The target is a 2Fe-2S iron-sulfur cluster binding domain-containing protein from Alphaproteobacteria.

Target sequence: MRREADMTGTSATFQVTIANRGRTIACAADQTILQAAIAAGIAYPFACATGNCATCISKLDDGTVSLLPRTDAALREAQVRAGLTLTCRAQPRSDVTVTWLARVAD

Starting minibinder: SNHRRRRKVVKEVKEQIKTLNKAIKAFKKKIKTVKSPKIREEFKEFLKHLKLNRLALKVWAKEGSVSEIKEELSLHKIDLKNRMRKLRAHP

Structure prediction before any mutation:
Amino acid sequence: MRREADMTGTSATFQVTIANRGRTIACAADQTILQAAIAAGIAYPFACATGNCATCISKLDDGTVSLLPRTDAALREAQVRAGLTLTCRAQPRSDVTVTWLARVAD
Amino acid sequence: SNHRRRRKVVKEVKEQIKTLNKAIKAFKKKIKTVKSPKIREEFKEFLKHLKLNRLALKVWAKEGSVSEIKEELSLHKIDLKNRMRKLRAHP
Repeated sequence: MRREADMTGTSATFQVTIANRGRTIACAADQTILQAAIAAGIAYPFACATGNCATCISKLDDGTVSLLPRTDAALREAQVRAGLTLTCRAQPRSDVTVTWLARVAD
Repeated sequence: SNHRRRRKVVKEVKEQIKTLNKAIKAFKKKIKTVKSPKIREEFKEFLKHLKLNRLALKVWAKEGSVSEIKEELSLHKIDLKNRMRKLRAHP
């Protein structure tokens, strides 16, 4: 692979499964999971999308993510260790499965 | 009936989208004139989020239940109000 020639075009794409809807979507490594879900027409709960609130809080059921900046009020480090993430700040680093926790279906 | 209730809430979503369109134009205009690079970058981020909010409201109107749409709409209205307050603080 010729990395120096492809640096601008080397955005990896992963499969992200939204367990709440049984949908698998493509998400680039430089996209957040929330961005990809909304672009694919999945009604994913969120409010601020900046990491200042916890509305997009989700279980990271499988896979790894990199987190963009967020406040501790929105997601504490202990919560990350417990397998939680904020999909508005999470960029995939592997294929990923997430389950949103807001608005559990009746 | 659920059909009548859904039609009413979808109409409210369409009204919020119109409000978001106006806000997006206002942020685009302010970004061109604001002197502080820090504020300009913050407003560019706000613009990205408002565009995501607009797309999301369309998705919720299609995919969400009436109660879910009402809740998302309420949260997005509060979010927009807060961002517009920030915009107006920088004449």

Every structure here is predicted, and every statement about binding is inferred from those predictions rather than measured.

The first trial, N53Q/V59A, is expected to give a much stronger binder. The starting design has no reliable placement on the target, whereas this variant docks using its second helix: Q53 rests against the ring of target F46, and the small A59 sits by target G41 and A43. Glutamine's extra reach may help, but the two substitutions cannot be judged separately. This becomes the current lead.

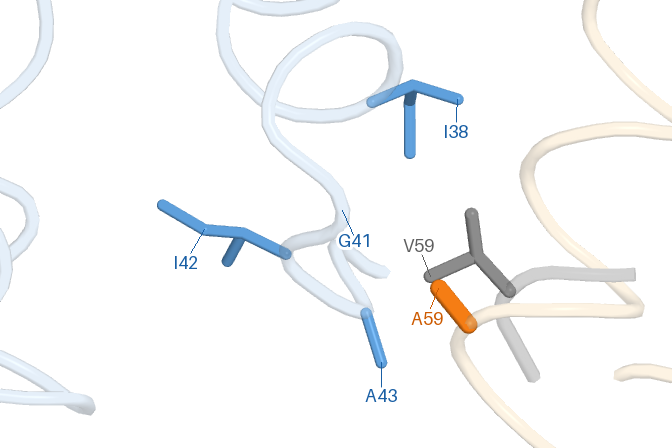
V59A beside target I38, G41, I42 and A43, with the old side chain in gray, the new one in orange and target residues in blue. Each close-up shows one of several predicted models, with close polar atoms joined by dashes; the discussion ignores those that don't recur across predictions.

With L55K/H76E, predicted affinity decreases sharply. In the lead, H76 on the third helix lies against target F46 and hydrogen bonds to its backbone. Glutamate keeps the contact but loses the bond, plausibly because it cannot donate a hydrogen as histidine can. K55 gives up leucine's light touch on target I38, and the binder docks differently. The lead stands.

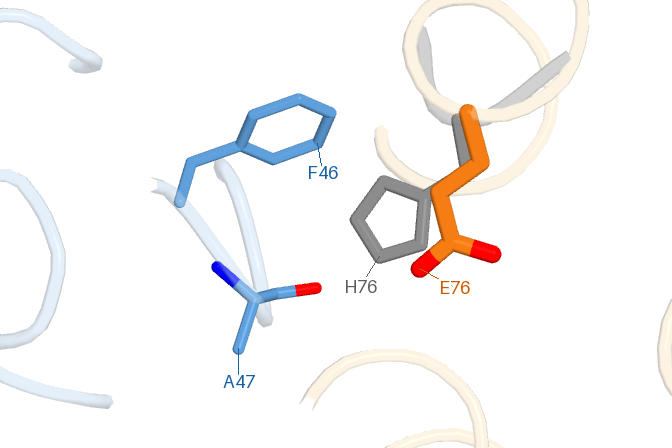
H76E near target F46 and A47, with the old binder laid onto the new pose.

Q53R/E71L is expected to hurt badly and is dropped. It puts a long, charged side chain where Q53 met target F46, and removes the third-helix glutamate that formed a salt bridge with target R103. No convincing complex emerges, and either change could be responsible.

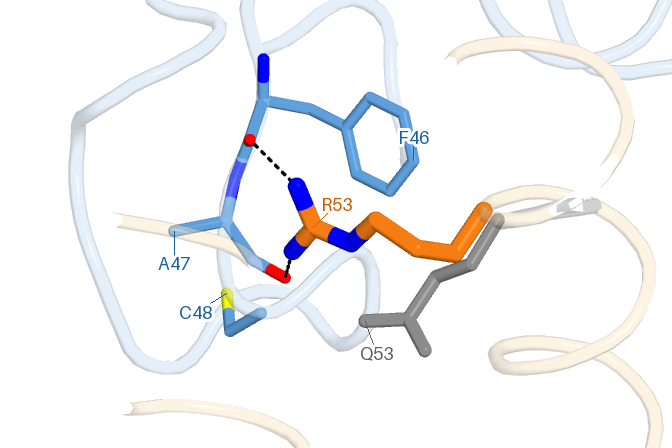
Q53R with target F46, A47 and C48.

The next trial, L52P/Q53W/H76Y, is expected to be a far weaker binder, and the lead is unchanged. All three original residues touch target F46, and L52 also meets target I38. Proline tends to disrupt helices, while the larger rings could crowd the interface, but the variant's placement is too uncertain to tell which matters.

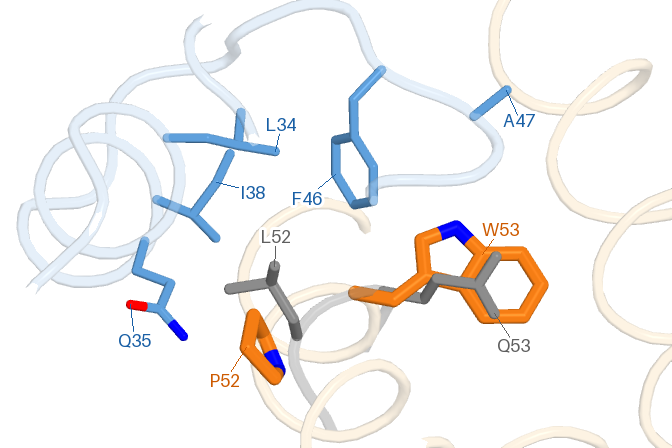
L52P and Q53W laid onto the earlier pose, near target L34, I38 and F46.

For E68I/E72K/D79I, predicted affinity falls steeply, so these are also left behind. The third helix loses three acidic residues, and the binder no longer docks reliably. E68 only grazed target R21, and D79 target A47 and C48. E72 was more involved, resting on target P45 and hydrogen bonding to the backbone of target F46, which makes its charge reversal a reasonable suspect.

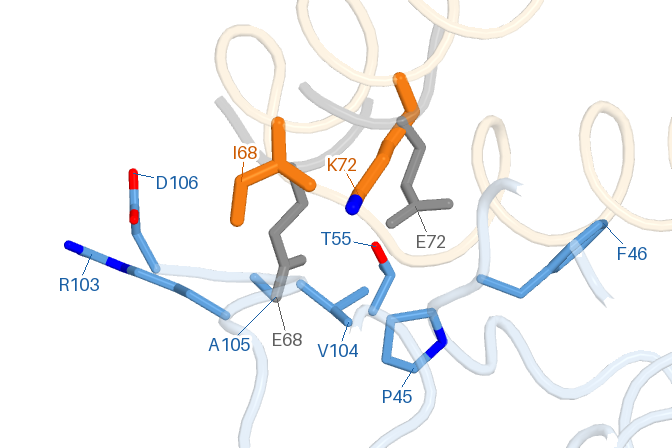
E72K and E68I with target residues including P45, F46 and R103.

H49K/E71A is expected to hurt considerably and is not kept. On the second helix, K49 preserves histidine's hydrogen bonds to the backbone of target A47 and C48, though it no longer nestles against C48. A71 still touches target R103 but has no charge to pair with it. Either loss may contribute.

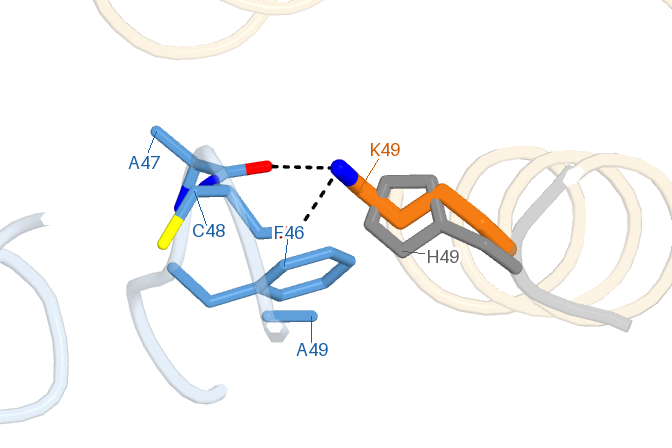
H49K beside target F46, A47, C48 and A49.

The single substitution W60Y, on the second helix, is expected to help. Tryptophan lay against target A43, Y44 and P45. Tyrosine gives up P45 but adds hydrogen bonds to the target's A43 backbone and to R103, and elsewhere binder E68 gains a salt bridge with target R21. A ring tipped with a hydroxyl seems to suit this partly polar spot. Y60 joins the current lead.

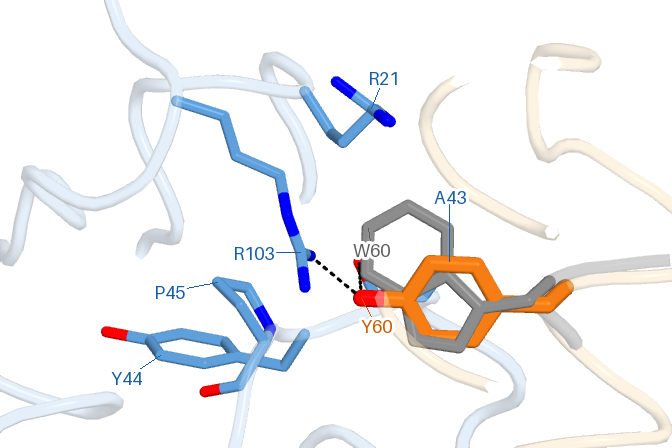
W60Y among target R21, A43, Y44, P45 and R103.

L52K/E71Y/D79T greatly decreases predicted affinity and is discarded. The lead's L52 sits in a hydrophobic patch of target L34, I38 and F46, where a lysine would probably be costly to bury. Tyrosine also cannot replace the salt bridge from E71 to target R103. With no dependable model of the complex, these effects cannot be separated from that of D79T.

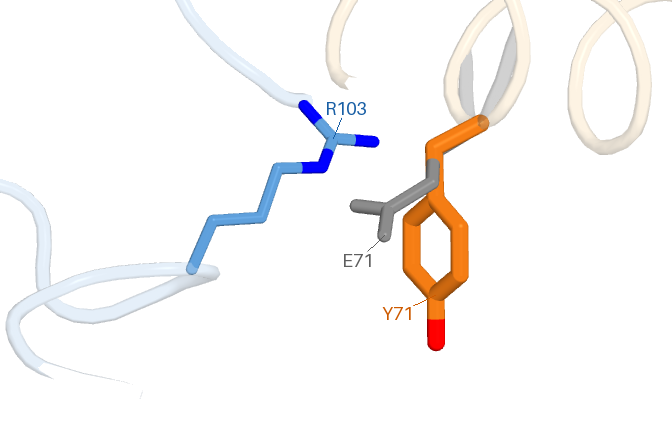
E71Y near target R103, with the variant laid onto the earlier pose.

A59V/R83K/H90Q is expected to be a stronger binder and becomes the current lead. The restored V59 reaches target I42 as well as G41 and A43. K83, on the third helix, keeps arginine's hydrogen bond to the backbone of target C48, and loop position 90 makes no lasting contact before or after. Meanwhile binder H49 leaves target F46 and trades its backbone bonds with target A47 and C48 for bonding to A49. Both H49 and the binder's own F46 now meet target T50. No single substitution can take the credit, though valine's return suggests that N53Q mattered more in the first trial.

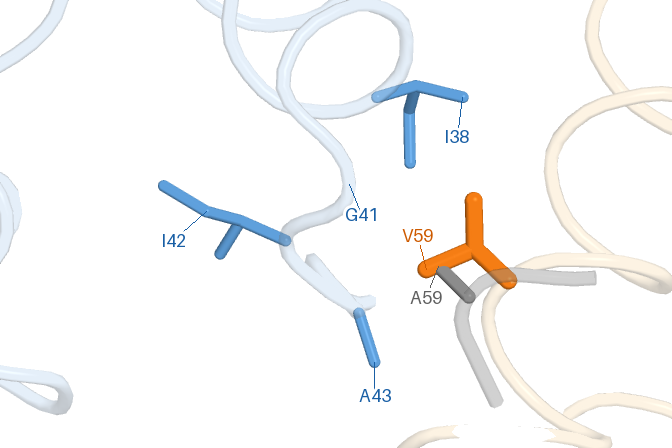
A59V beside target I38, G41, I42 and A43.

With V59E alone, predicted affinity decreases. The glutamate makes no consistent contact with the target, and the binder shifts to another pose. The uncharged stretch from target G41 to A43 accommodates alanine or valine but apparently offers little to a carboxylate, so V59 stays.

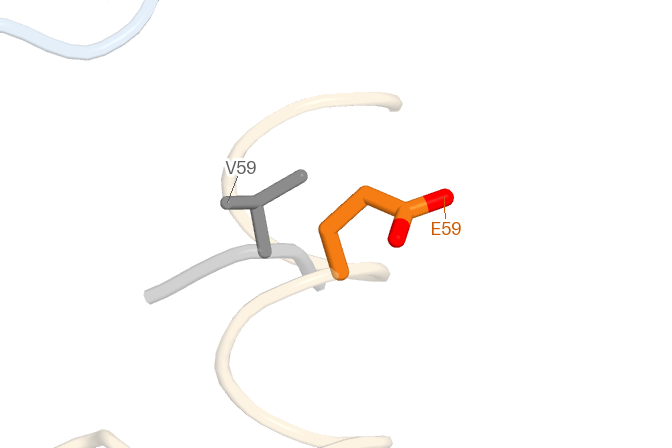
V59E with the old binder laid onto the new pose and no target residue close enough to draw.

E71D leaves predicted affinity about the same. The shorter aspartate still touches target R103 but loses the salt bridge. That bridge therefore looks dispensable, at least while the position stays acidic, which is a reason not to blame the earlier losses on it alone. The lead keeps E71.

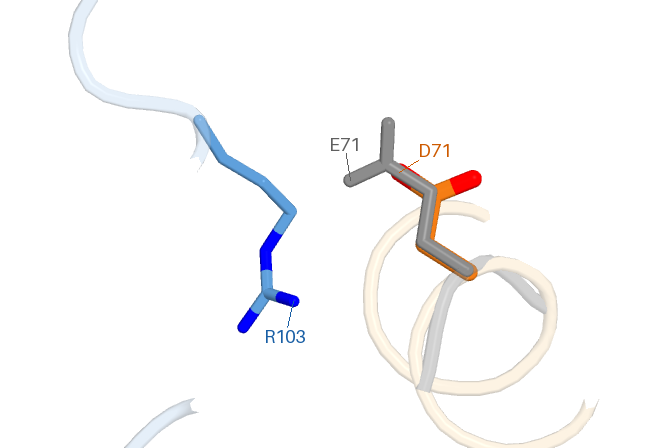
E71D next to target R103.

E71R/L75F is expected to be a much weaker binder and is set aside. R71 only brushes target P45, R103 and V104, and may be repelled by R103. On the same helix, F75 presses on target A47, which leucine merely skimmed. Binder E68 picks up target V104, but the second helix loses the hydrogen bond from Q53 to the target's A47 backbone, along with contacts to target I42 and T50. Changes on one helix can evidently unsettle its neighbor.

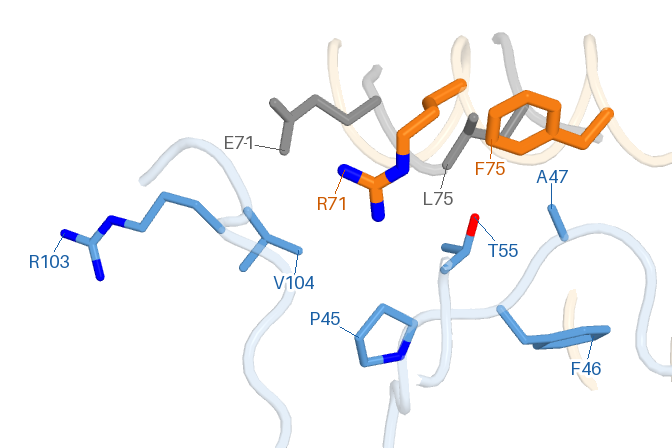
L75F and E71R with target residues including A47, T55, R103 and V104.

Predicted affinity drops a long way with L52Y/Y60K/K83Q, and the lead holds. These substitutions put a bulkier residue into the hydrophobic patch, remove the tyrosine bonded to target A43, Y44 and R103, and shorten the side chain that reached the backbone of target C48. The variant finds no clear docking position, so the individual costs are unknown.

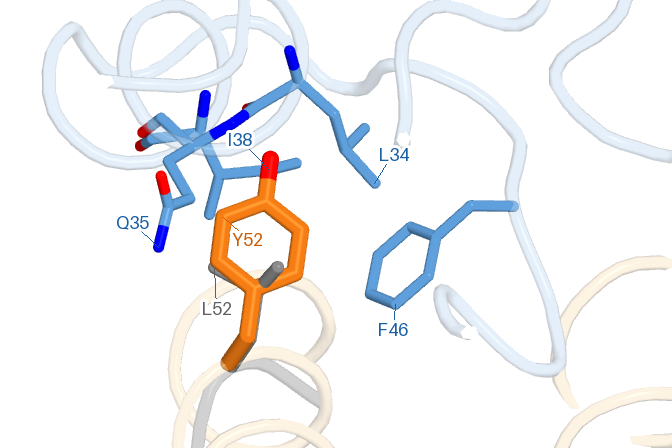
L52Y laid onto the earlier pose, among target L34, Q35, I38 and F46.

E63D/E72A/D79N is expected to hurt greatly and is not carried forward. Again the complex is uncertain. Binder E63 hardly reached target G41, and D79 lay against target A47 and C48, and both get similar replacements. Alanine, however, strips away the E72 side chain that linked target P45, the F46 backbone and, by a salt bridge, R103. That is the likeliest cause, though it is not isolated.

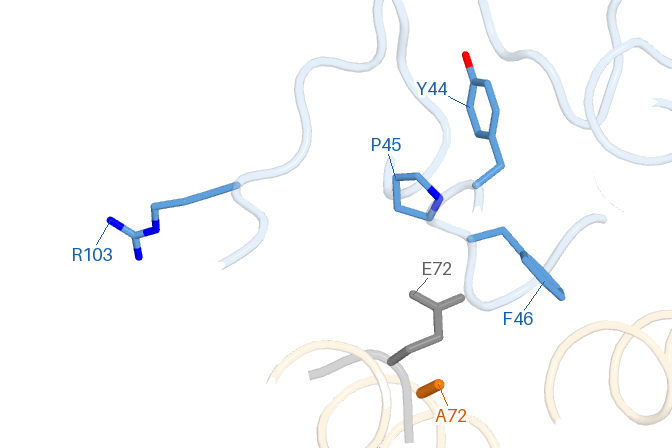
E72A with target Y44, P45, F46 and R103.

H76V on its own produces a large decrease in predicted affinity. Valine is short and has no side-chain hydrogen bonding group, and it loses both the contact with target F46 and the bond to its backbone. The effect spreads: binder E72 leaves target P45, binder K83 loses its bond to target C48, and binder F46 leaves target T50. H76 appears to be an anchor, and it stays.

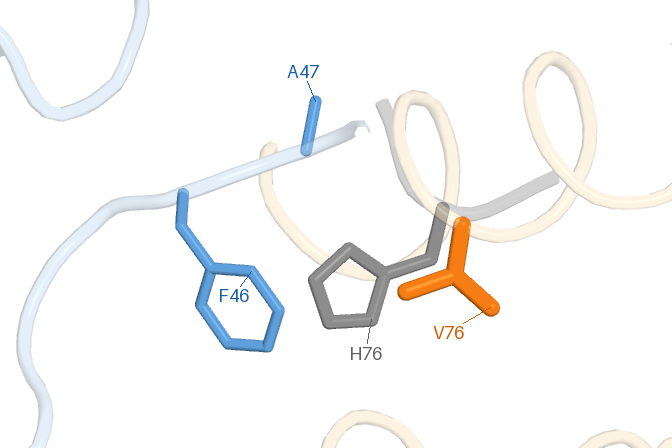
H76V beside target F46 and A47.

L55Q/A56I/E72K is expected to bind far more weakly, leaving the lead as it is. Binder L55 and A56 both lie against target I38, with A56 also meeting target F46. Glutamine adds polarity there, isoleucine may not fit where alanine did, and the charge at 72 is reversed again. No trustworthy pose is available to distinguish these explanations.

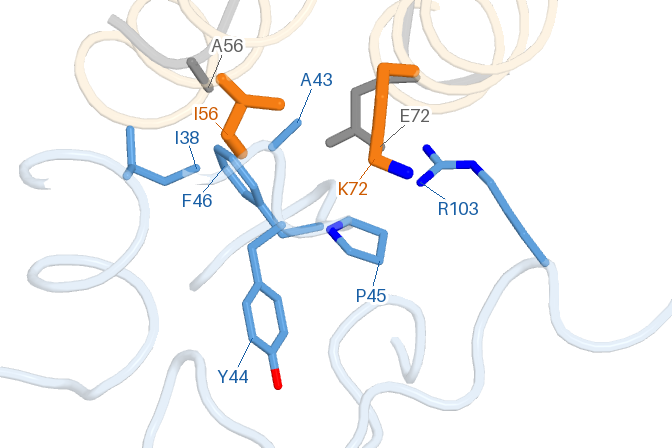
E72K and A56I laid onto the earlier pose, near target I38, P45, F46 and R103.

With N2L/H49S/E71D, predicted affinity increases, and all three enter the current lead. Position 2, on the first helix, has no stable target contact in either form. S49 still touches target A49 but loses histidine's backbone bond there and its contact with target T50. D71 again lacks the salt bridge, and binder E68 no longer rests on target R103. Since E71D alone was neutral, the other substitutions probably contribute, but the contacts do not explain the gain.

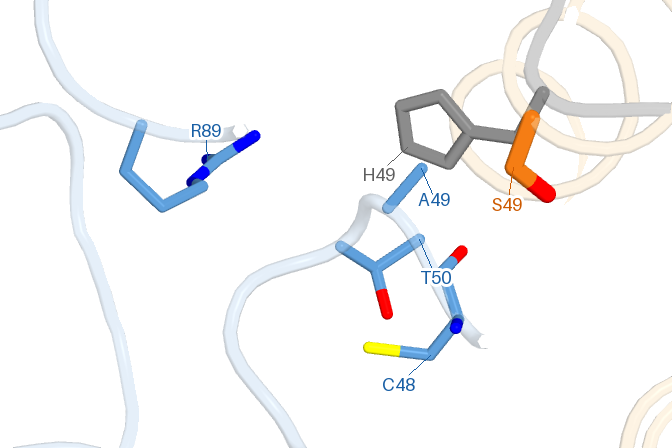
H49S near target C48, A49, T50 and R89.

Q53T is expected to hurt. Glutamine lies against target F46 and hydrogen bonds to the backbone of target A47, whereas the shorter threonine scarcely reaches either. Binder H76 gains a contact with target A47, apparently too little to compensate, so Q53 is retained.

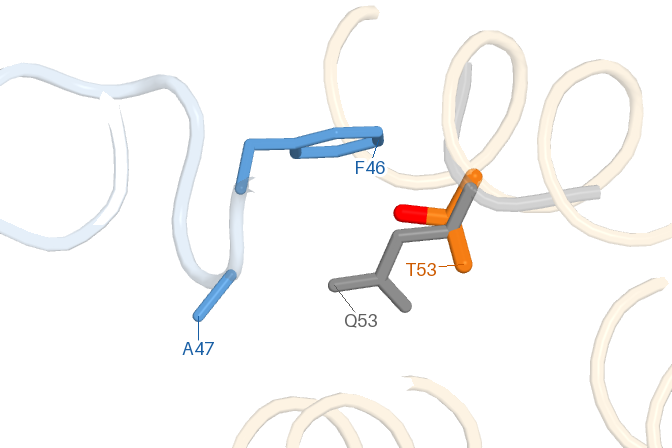
Q53T beside target F46 and A47.

The best design overall carries N2L/H49S/N53Q/W60Y/E71D/R83K/H90Q. It has a confidently modelled interface and is expected to be a much stronger binder than the start.

Final sequence: SLHRRRRKVVKEVKEQIKTLNKAIKAFKKKIKTVKSPKIREEFKEFLKSLKLQRLALKVYAKEGSVSEIKDELSLHKIDLKNKMRKLRAQP

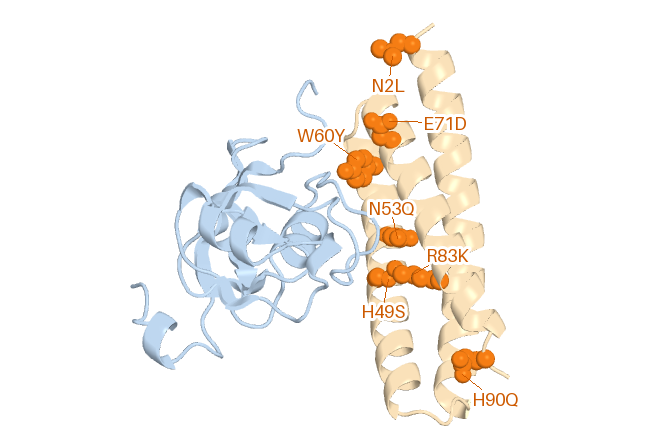
The final complex, with the target in pale blue, the binder in pale orange and side chains that differ from the start as orange spheres.

The predictions favor a binder that covers the target's hydrophobic patch at L34, I38 and F46 while hydrogen bonding to the loop backbone from A43 to C48. On the binder's second helix, that means nonpolar L52 and L55 and a small A56, although these were only changed alongside other residues. Single substitutions give firmer support for glutamine's reach at 53, a compact nonpolar residue over an acid at 59, and tyrosine over tryptophan at 60.

On the third helix, the predictions favor histidine at 76 against target F46, and probably glutamate at 72, with lysine or arginine at 83 reaching the backbone of target C48. Binder E45 and E68 pair with target R89 and R21, D79 rests on target C48, and either acid serves at 71. The clearest things to avoid are valine at 76, glutamate at 59 and threonine at 53. The combined trials also caution against positive charge at 71 or 72 near target R103, and against proline, charge or extra bulk facing the hydrophobic patch.